The target is a bacterial ribonuclease HII, an enzyme that cuts the RNA in RNA-DNA hybrids.

Target sequence: MNNKNKQHKHNCKFIVGIDEAGRGPLAGPVCVGAVGTKLKNKDEKLKILEGIKDSKKLSAKKREEWFKVLRENPEFECHHIFVSNEAIDKFGIRKAVIFGAEKVLEKFSRQPDLVLLDGSLYAPGKYNQETIIKGDEKIPLIAAGSIVAKVSRDRVMINMHQKYPEYCFNEHKGYGTKKHFEKIIKHGFCEIHRKTFCGSVVSLAKNG

The site lay across a strand and neighbouring helices and loops. It combined a hydrophobic patch (F82, V156 and M160) with charged residues, including the acidic E86 and E191 and the basic K107 and K163. All structures and outcomes here came from computational prediction, and none was measured in an experiment.

The binder was a nanobody, numbered sequentially along its chain.

Starting design: EVQLVESGGGLVQAGGSLRLSCVASGITLSIWYVAWYRQPPGNERDWVATIHSGKTDYADSVKGRFTVSRDNAKNTLYLQMNSLEPEDTATYYCWDLQEDIWGQGTLVTVSS

Co-folded model of the target and the binder:
Amino acid sequence: MNNKNKQHKHNCKFIVGIDEAGRGPLAGPVCVGAVGTKLKNKDEKLKILEGIKDSKKLSAKKREEWFKVLRENPEFECHHIFVSNEAIDKFGIRKAVIFGAEKVLEKFSRQPDLVLLDGSLYAPGKYNQETIIKGDEKIPLIAAGSIVAKVSRDRVMINMHQKYPEYCFNEHKGYGTKKHFEKIIKHGFCEIHRKTFCGSVVSLAKNG
Amino acid sequence: EVQLVESGGGLVQAGGSLRLSCVASGITLSIWYVAWYRQPPGNERDWVATIHSGKTDYADSVKGRFTVSRDNAKNTLYLQMNSLEPEDTATYYCWDLQEDIWGQGTLVTVSS
């Protein structure tokens, strides 16, 4: 209670922000991204993250620039986990994302003192955690996690376009755009399609 | 740090064979998805071969000539390239999807 040594050394907390990218696409993995850093408390504002709350308005180029900042600054520890389309089909998207959150936390060099998660995500009960509605808009460290997830997933989908050029994954990243639906109707499914997500496309093809 | 290192490239006559290796260090090569890509001179990177959850798959241009495999004890991905053609000339890269990491590449030159 009056031990000032606790205040100096033990007030430094390792806090992790987590978000996912790719919950809605018809193809490819979901990605859970996480960024950890030492903060005095959860309310501390880092100058280097100024402006990151606008990540949803960022171009792909701007997201890549933020990703570089996060990866190159030794004060940040960044990790991601992909969960395959096969696992999503087998267990459902909700369980896939929760599994991804568990696995990404295991990659950190130390156990977080606090985990801040976006939206409806949660971590295993052993973690001190807070889930924040619209956290990627409100909490810079969650926004950082969202950038790690989004950039990592987009890169994978661009690489998948080279294997499956007929679907234009480099453009829509597997999301259910009109172009993506048209390509599925024309070419059928490929190995990375989430078949449990594609039921409406199958119905349209049979009825057309 | 995860690192992928390709080796085994070189100059070979058309009709010849090469075996490429990709050794991972820092982590175990992904069981889920590992692949070979190639970048011909002056062109974009093309997909070559994949091991996806134990299943192999190949680009049409290399089917029947190339074989992808892995040795988990050596943490290594292989590409056996037979009946090489000048069009196979490229820098060959391995890719681990889970870490989203590429090797530095190994150059294969197939002469007529």

At the start, the binder's W32 and Y33 in CDR1 rested on the target's F82 and M160, respectively. In CDR2, H52 hydrogen-bonded to the target's E86, and D57 paired with its K163. CDR3 laid W95 and L97 on the hydrophobic patch, set Q98 against the strand and linked E99 to the target's K107. The framework's Y37, W47 and W102 met the target's helix around N159 to K163.

## Trial 1: D100->E

With D100->E in CDR3, the design was predicted to bind more weakly. The aspartate had only grazed the target's H80, S152, R155 and N159. The longer glutamate packed against F82, R155 and V156, and the binder's S53 gained a hydrogen bond to the target's E86. The extra contact did not pay, perhaps because it brought a charge against hydrophobic side chains.

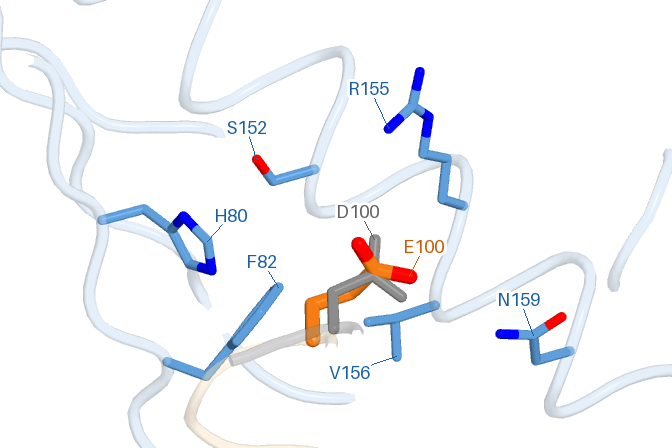
D100->E beside the target's F82, R155 and V156, with the old side chain in gray, the new one in orange and target residues in blue. The close-ups each come from a single predicted structure, whose polar contacts are dashed; the description keeps to bonds found in a majority of the models.

## Trial 2: Y33->Q/W95->T

Y33->Q/W95->T made the modelled interface deteriorate sharply, leaving no reliable placement for the binder. Y33 had covered the target's M160, and W95 had spanned V156, N159 and M160. Smaller polar residues probably covered this greasy surface poorly, though the two mutations could not be judged separately.

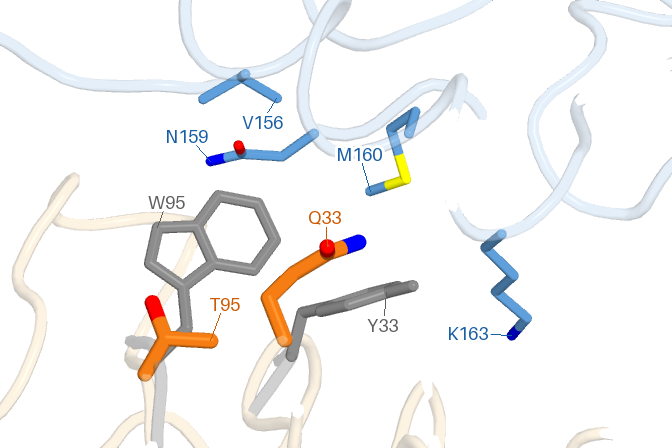
Y33->Q/W95->T laid onto the earlier pose, near the target's V156, N159 and M160.

## Trial 3: D100->L

The D100->L variant was predicted to bind far more weakly, and could not be docked with confidence. Leucine removed the charge from a residue that had barely reached the target. Such slight contacts did not explain so large a loss, but a hydrophobic side chain was evidently no easy gain here.

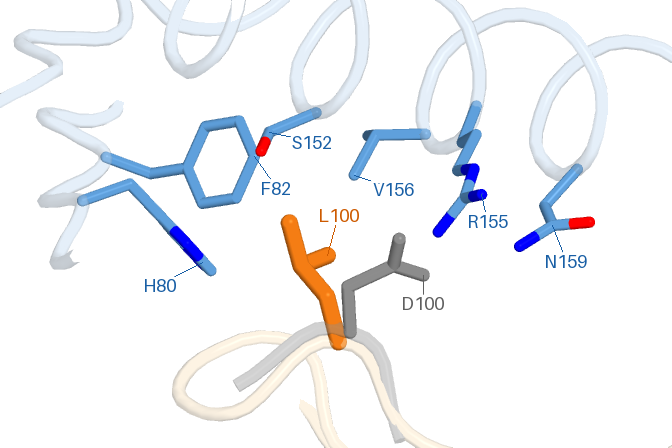
D100->L laid onto the earlier pose, near the target's H80, F82, R155 and V156.

## Trial 4: W32->L

After W32->L in CDR1, the modelled interface deteriorated badly and the binder's position became uncertain. The tryptophan had lain against the target's P29, F82 and S84. Leucine is also hydrophobic, but it may have been too small to replace that broad ring.

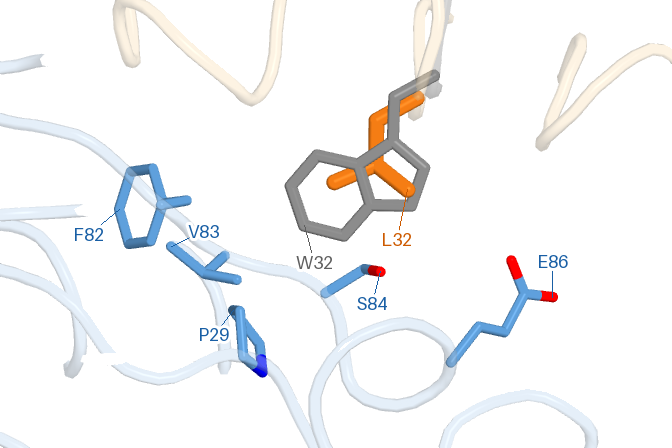
W32->L with the target's P29, F82 and S84.

## Trial 5: T50->E

T50->E in CDR2 was predicted to weaken binding greatly, and no trustworthy complex emerged. Threonine had just brushed the target's K163. An acid beside a lysine could in principle form a salt bridge, but glutamate may have been too long for the space.

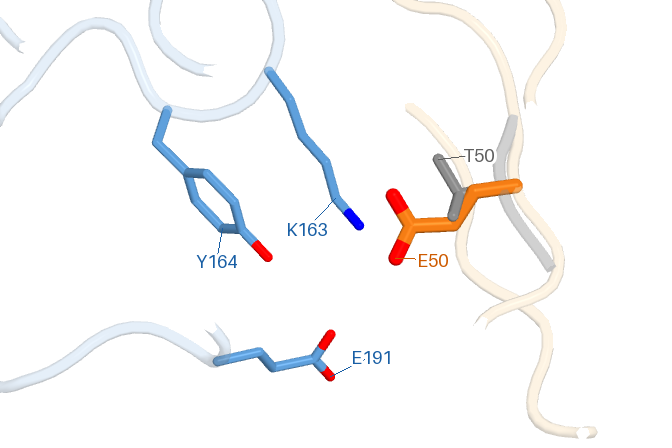
T50->E laid onto the earlier pose, near the target's K163, Y164 and E191.

## Trial 6: Q98->W

With Q98->W in CDR3, predicted binding was much weaker and the binder found no settled position. Q98 had packed on the target's F82 and hydrogen-bonded to that residue's backbone, while its own backbone bonded to H80. A bulky tryptophan probably could not reproduce this close polar fit along the strand.

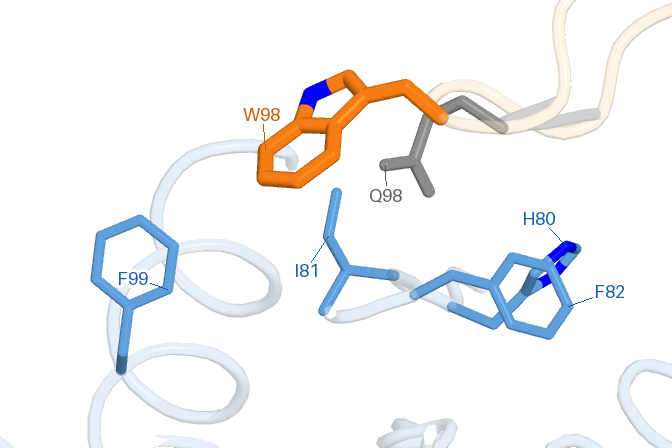
Q98->W with the target's H80, I81 and F82.

## Trial 7: D57->S/L97->Y/Q98->E

The modelled interface deteriorated severely under D57->S/L97->Y/Q98->E, with no dependable pose. Serine gave up the salt bridge to the target's K163, and tyrosine enlarged the residue sitting on F82 and V156. Glutamate lacked the amide hydrogens that glutamine could offer the strand. Any of these could have contributed.

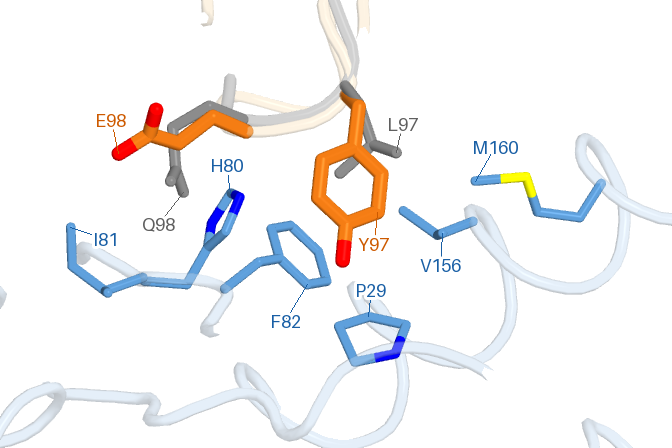
L97->Y and Q98->E with the target's H80, F82, V156 and M160.

## Trial 8: H52->N/L97->Y/D100->R

H52->N/L97->Y/D100->R was predicted to bind much more weakly, and its placement was unresolved. H52 had bonded to the target's E86 and leaned on E191, which a shorter asparagine might not reach. Arginine at 100 put a positive charge near the target's R155. Tyrosine at 97 again came with other mutations, so its own effect remained unknown.

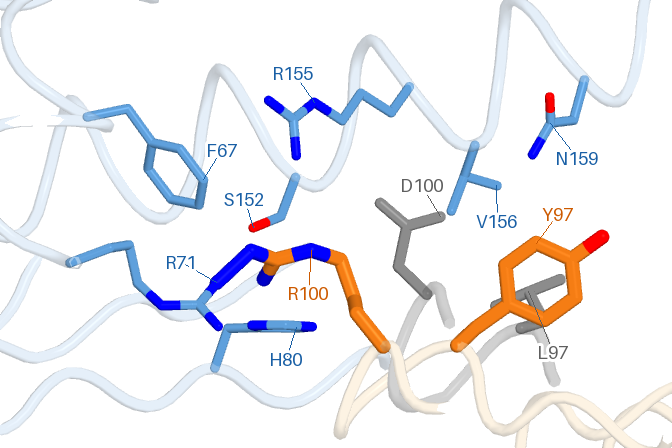
L97->Y and D100->R with the target's H80, R155, V156 and N159.

## Trial 9: W32->Y

On its own, W32->Y caused a steep deterioration of the modelled interface, and no convincing arrangement remained. Tyrosine kept an aromatic ring but offered less surface to the target's P29, F82 and S84. Together with the leucine result, this suggested that the starting design depended on the full bulk of tryptophan.

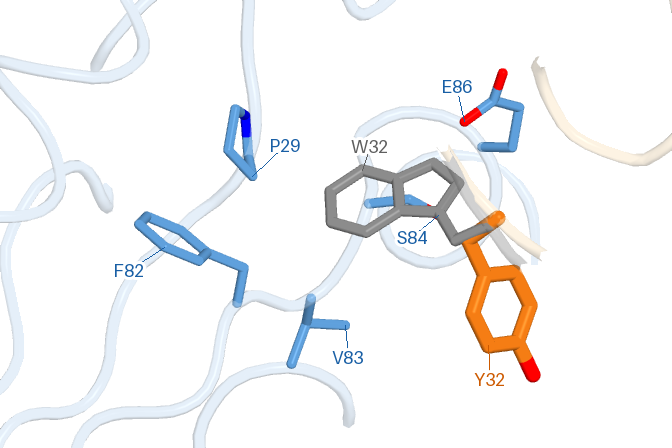
W32->Y laid onto the earlier pose, near the target's P29, F82, S84 and E86.

## Trial 10: Y33->H/W95->F/L97->S

Y33->H/W95->F/L97->S left the design predicted to bind far more weakly, without a credible docked position. All three mutations shrank side chains covering the target's F82, V156 and M160, and serine was also much more polar than leucine. Thinner cover over the patch was a likely cause, though no single mutation could be blamed.

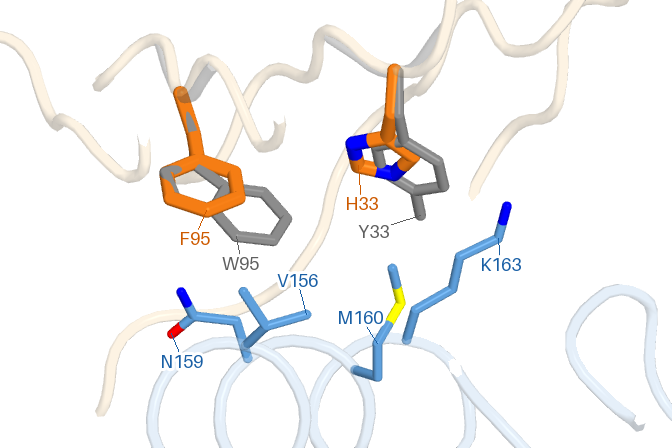
Y33->H and W95->F laid onto the earlier pose, near the target's V156, N159 and M160.

## Trial 11: T50->D

With T50->D, the design was predicted to bind more tightly. Where threonine had scarcely met the target's K163, aspartate packed against it and formed a salt bridge. The binder's D57 also no longer sat close to the like charge of the target's E191. Glutamate had carried the same charge in trial 5, so the shorter reach of aspartate probably mattered. This became the best design so far.

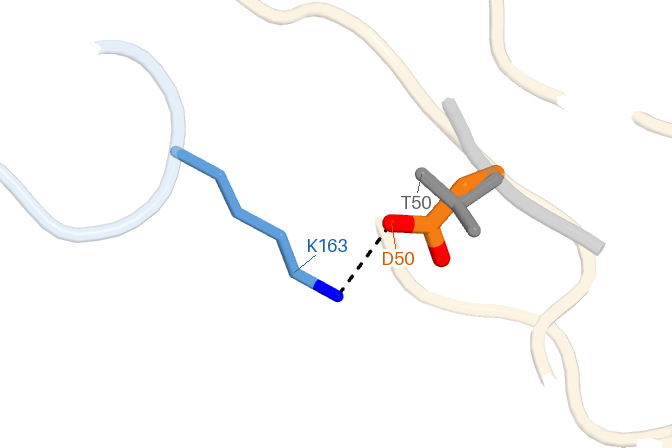
T50->D with the target's K163.

## Trial 12: W32->Y/D50->T/E99->D

Against that new baseline, W32->Y/D50->T/E99->D made the modelled interface deteriorate drastically, and the pose became unreliable. W32 had by now added a hydrogen bond to the target's E86 to its packing. Besides replacing that residue, the variant removed the new salt bridge to K163 and shortened the acid paired with K107. The share of each mutation was unclear.

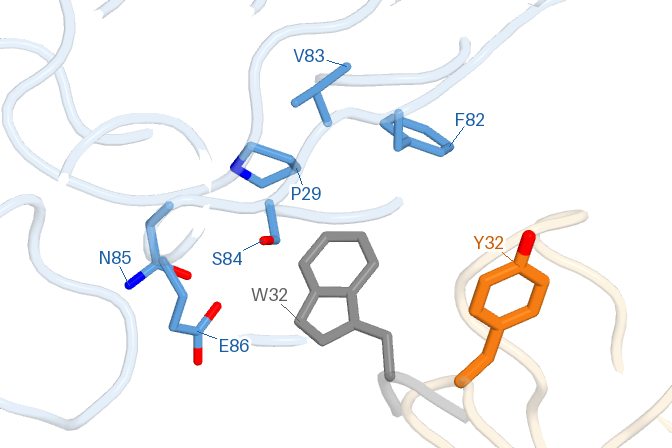
W32->Y laid onto the earlier pose, near the target's P29, F82, S84 and E86.

## Trial 13: D50->T/H52->Y/D100->N

Predicted binding was far weaker for D50->T/H52->Y/D100->N, which could not be placed with any certainty. Threonine again gave up the pairing with the target's K163, tyrosine put a larger ring beside E86 and E191, and asparagine removed a negative charge near R155. A poorer charge match was plausible, but the mutations were not separated.

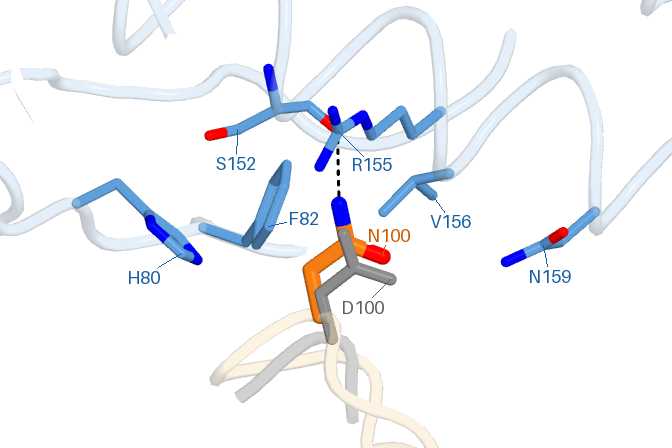
D100->N with the target's S152, R155 and N159.

## Trial 14: W32->Y/S53->R/L97->Y

The modelled interface improved with W32->Y/S53->R/L97->Y, and all three mutations were carried forward. Serine at 53 had hardly reached the target's E86, whereas arginine packed on it and formed a salt bridge. Y97 kept leucine's contacts with F82 and V156 and extended to M160. Y32 left P29 and F82 but lay against S84 and E86, preserving the hydrogen bond to E86.

Both tyrosines had appeared in variants that fared much worse. Perhaps stronger charge pairing and wider cover from Y97 made the large tryptophan dispensable, although only the combination could be credited.

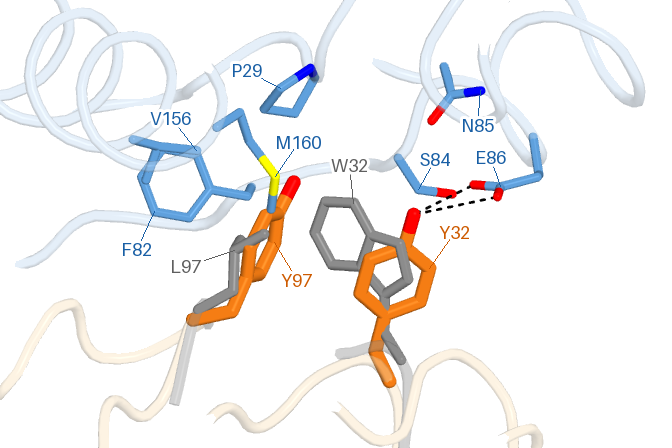
W32->Y and L97->Y with the target's F82, S84, E86, V156 and M160.

## Trial 15: R53->K/Q98->M

R53->K/Q98->M was predicted to bind much more weakly than the best design so far. Lysine retained the packing and salt bridge with the target's E86. Methionine, however, lost glutamine's hydrogen bonds to H80 and F82 and only skimmed them. The binder's Y97 also came off F82, and H52 lost its bond to E86. Gains elsewhere, including a hydrogen bond from Y32 to the target's N85, did not compensate. The contacts pointed toward position 98, though that mutation was not tested alone.

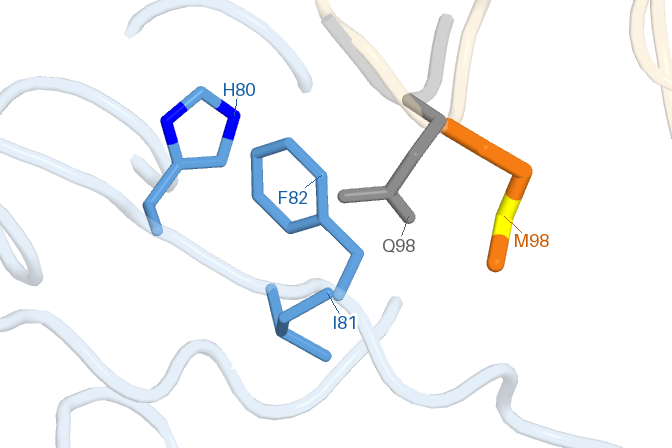
Q98->M with the target's H80, I81 and F82.

## Trial 16: Y33->M/H52->R

Y33->M/H52->R improved the modelled interface and gave a new best design so far. Methionine kept tyrosine's packing on the target's M160, so an aromatic ring was not required there. Histidine had hydrogen-bonded to E86, while arginine formed salt bridges with both E86 and E191 and bonded to the backbone of E191. The binder's Y32 also gained a hydrogen bond to N85, and D57 packed on K163. A long, positive side chain joining the target's acids was the likelier source of the gain, but the two mutations came together.

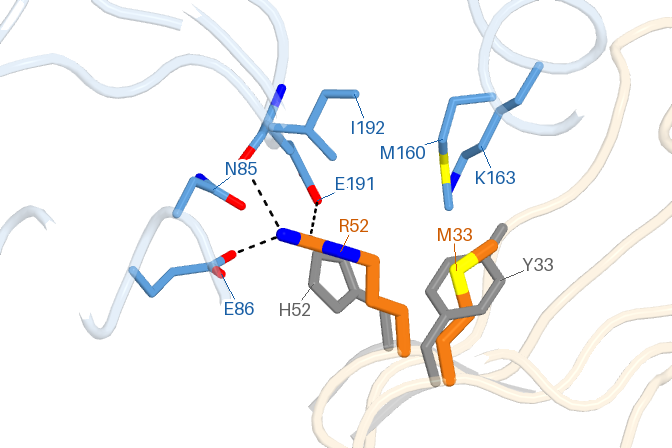
Y33->M/H52->R with the target's E86, M160 and E191.

## Trial 17: R53->Y/D100->L

With R53->Y/D100->L, the design was predicted to bind more weakly. Tyrosine lost the salt bridge to the target's E86 and made only glancing contact with S84. Leucine traded aspartate's contact with R155 for packing on H80, F82, S152 and V156. The target's N85 bonded to R52 instead of Y32, and the binder's Y97 slipped off M160. The new hydrophobic contact apparently did not offset these losses, and neither mutation was kept.

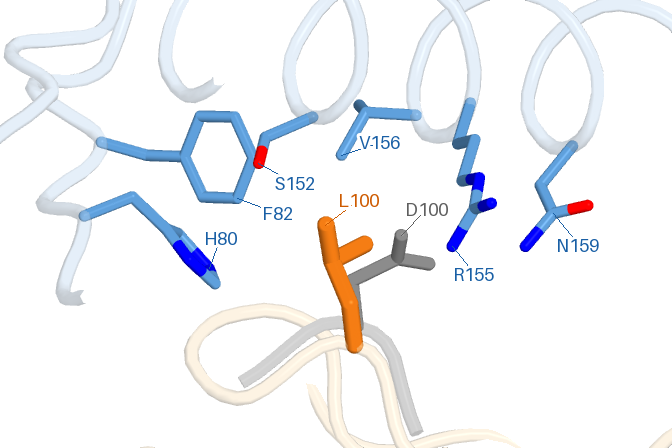
D100->L with the target's H80, F82, S152, R155 and V156.

## The overall best design

The design from trial 16 was the best overall. It carried W32->Y/Y33->M/T50->D/H52->R/S53->R/L97->Y, had a confidently modelled interface and was predicted to bind far more tightly than the starting design.

Final design: EVQLVESGGGLVQAGGSLRLSCVASGITLSIYMVAWYRQPPGNERDWVADIRRGKTDYADSVKGRFTVSRDNAKNTLYLQMNSLEPEDTATYYCWDYQEDIWGQGTLVTVSS

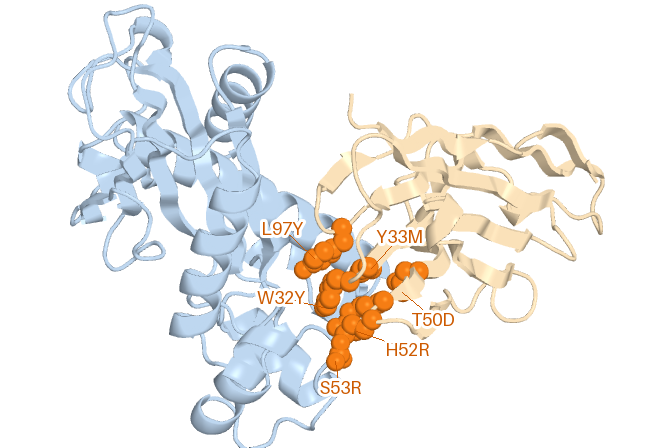
The final complex, with the target in pale blue, the binder in pale orange and side chains that differ from the start as orange spheres.

## What this target wants

The predictions favored matched charges in CDR2: arginines at 52 and 53 for the target's E86 and E191, and aspartates at 50 and 57 for its K163. They also favored substantial hydrophobic cover over F82, V156 and M160, supplied by the binder's M33, W95 and Y97. Position 32 suited an aromatic residue able to hydrogen-bond, with tyrosine succeeding only alongside D50, R53 and Y97.

Along the target's strand, the predictions favored glutamine at 98, as every variant that replaced it fared much worse. The binder's E99 stayed paired with the target's K107. Y37, W47 and W102 held the helix throughout the series from start to final design, though they were never varied.

The changes to avoid, on these predictions, were the longer glutamate at 50, small polar residues over the hydrophobic patch, and shrinking W32 without support elsewhere. No variant that replaced D100 came out ahead, even when the new side chain touched more of the target.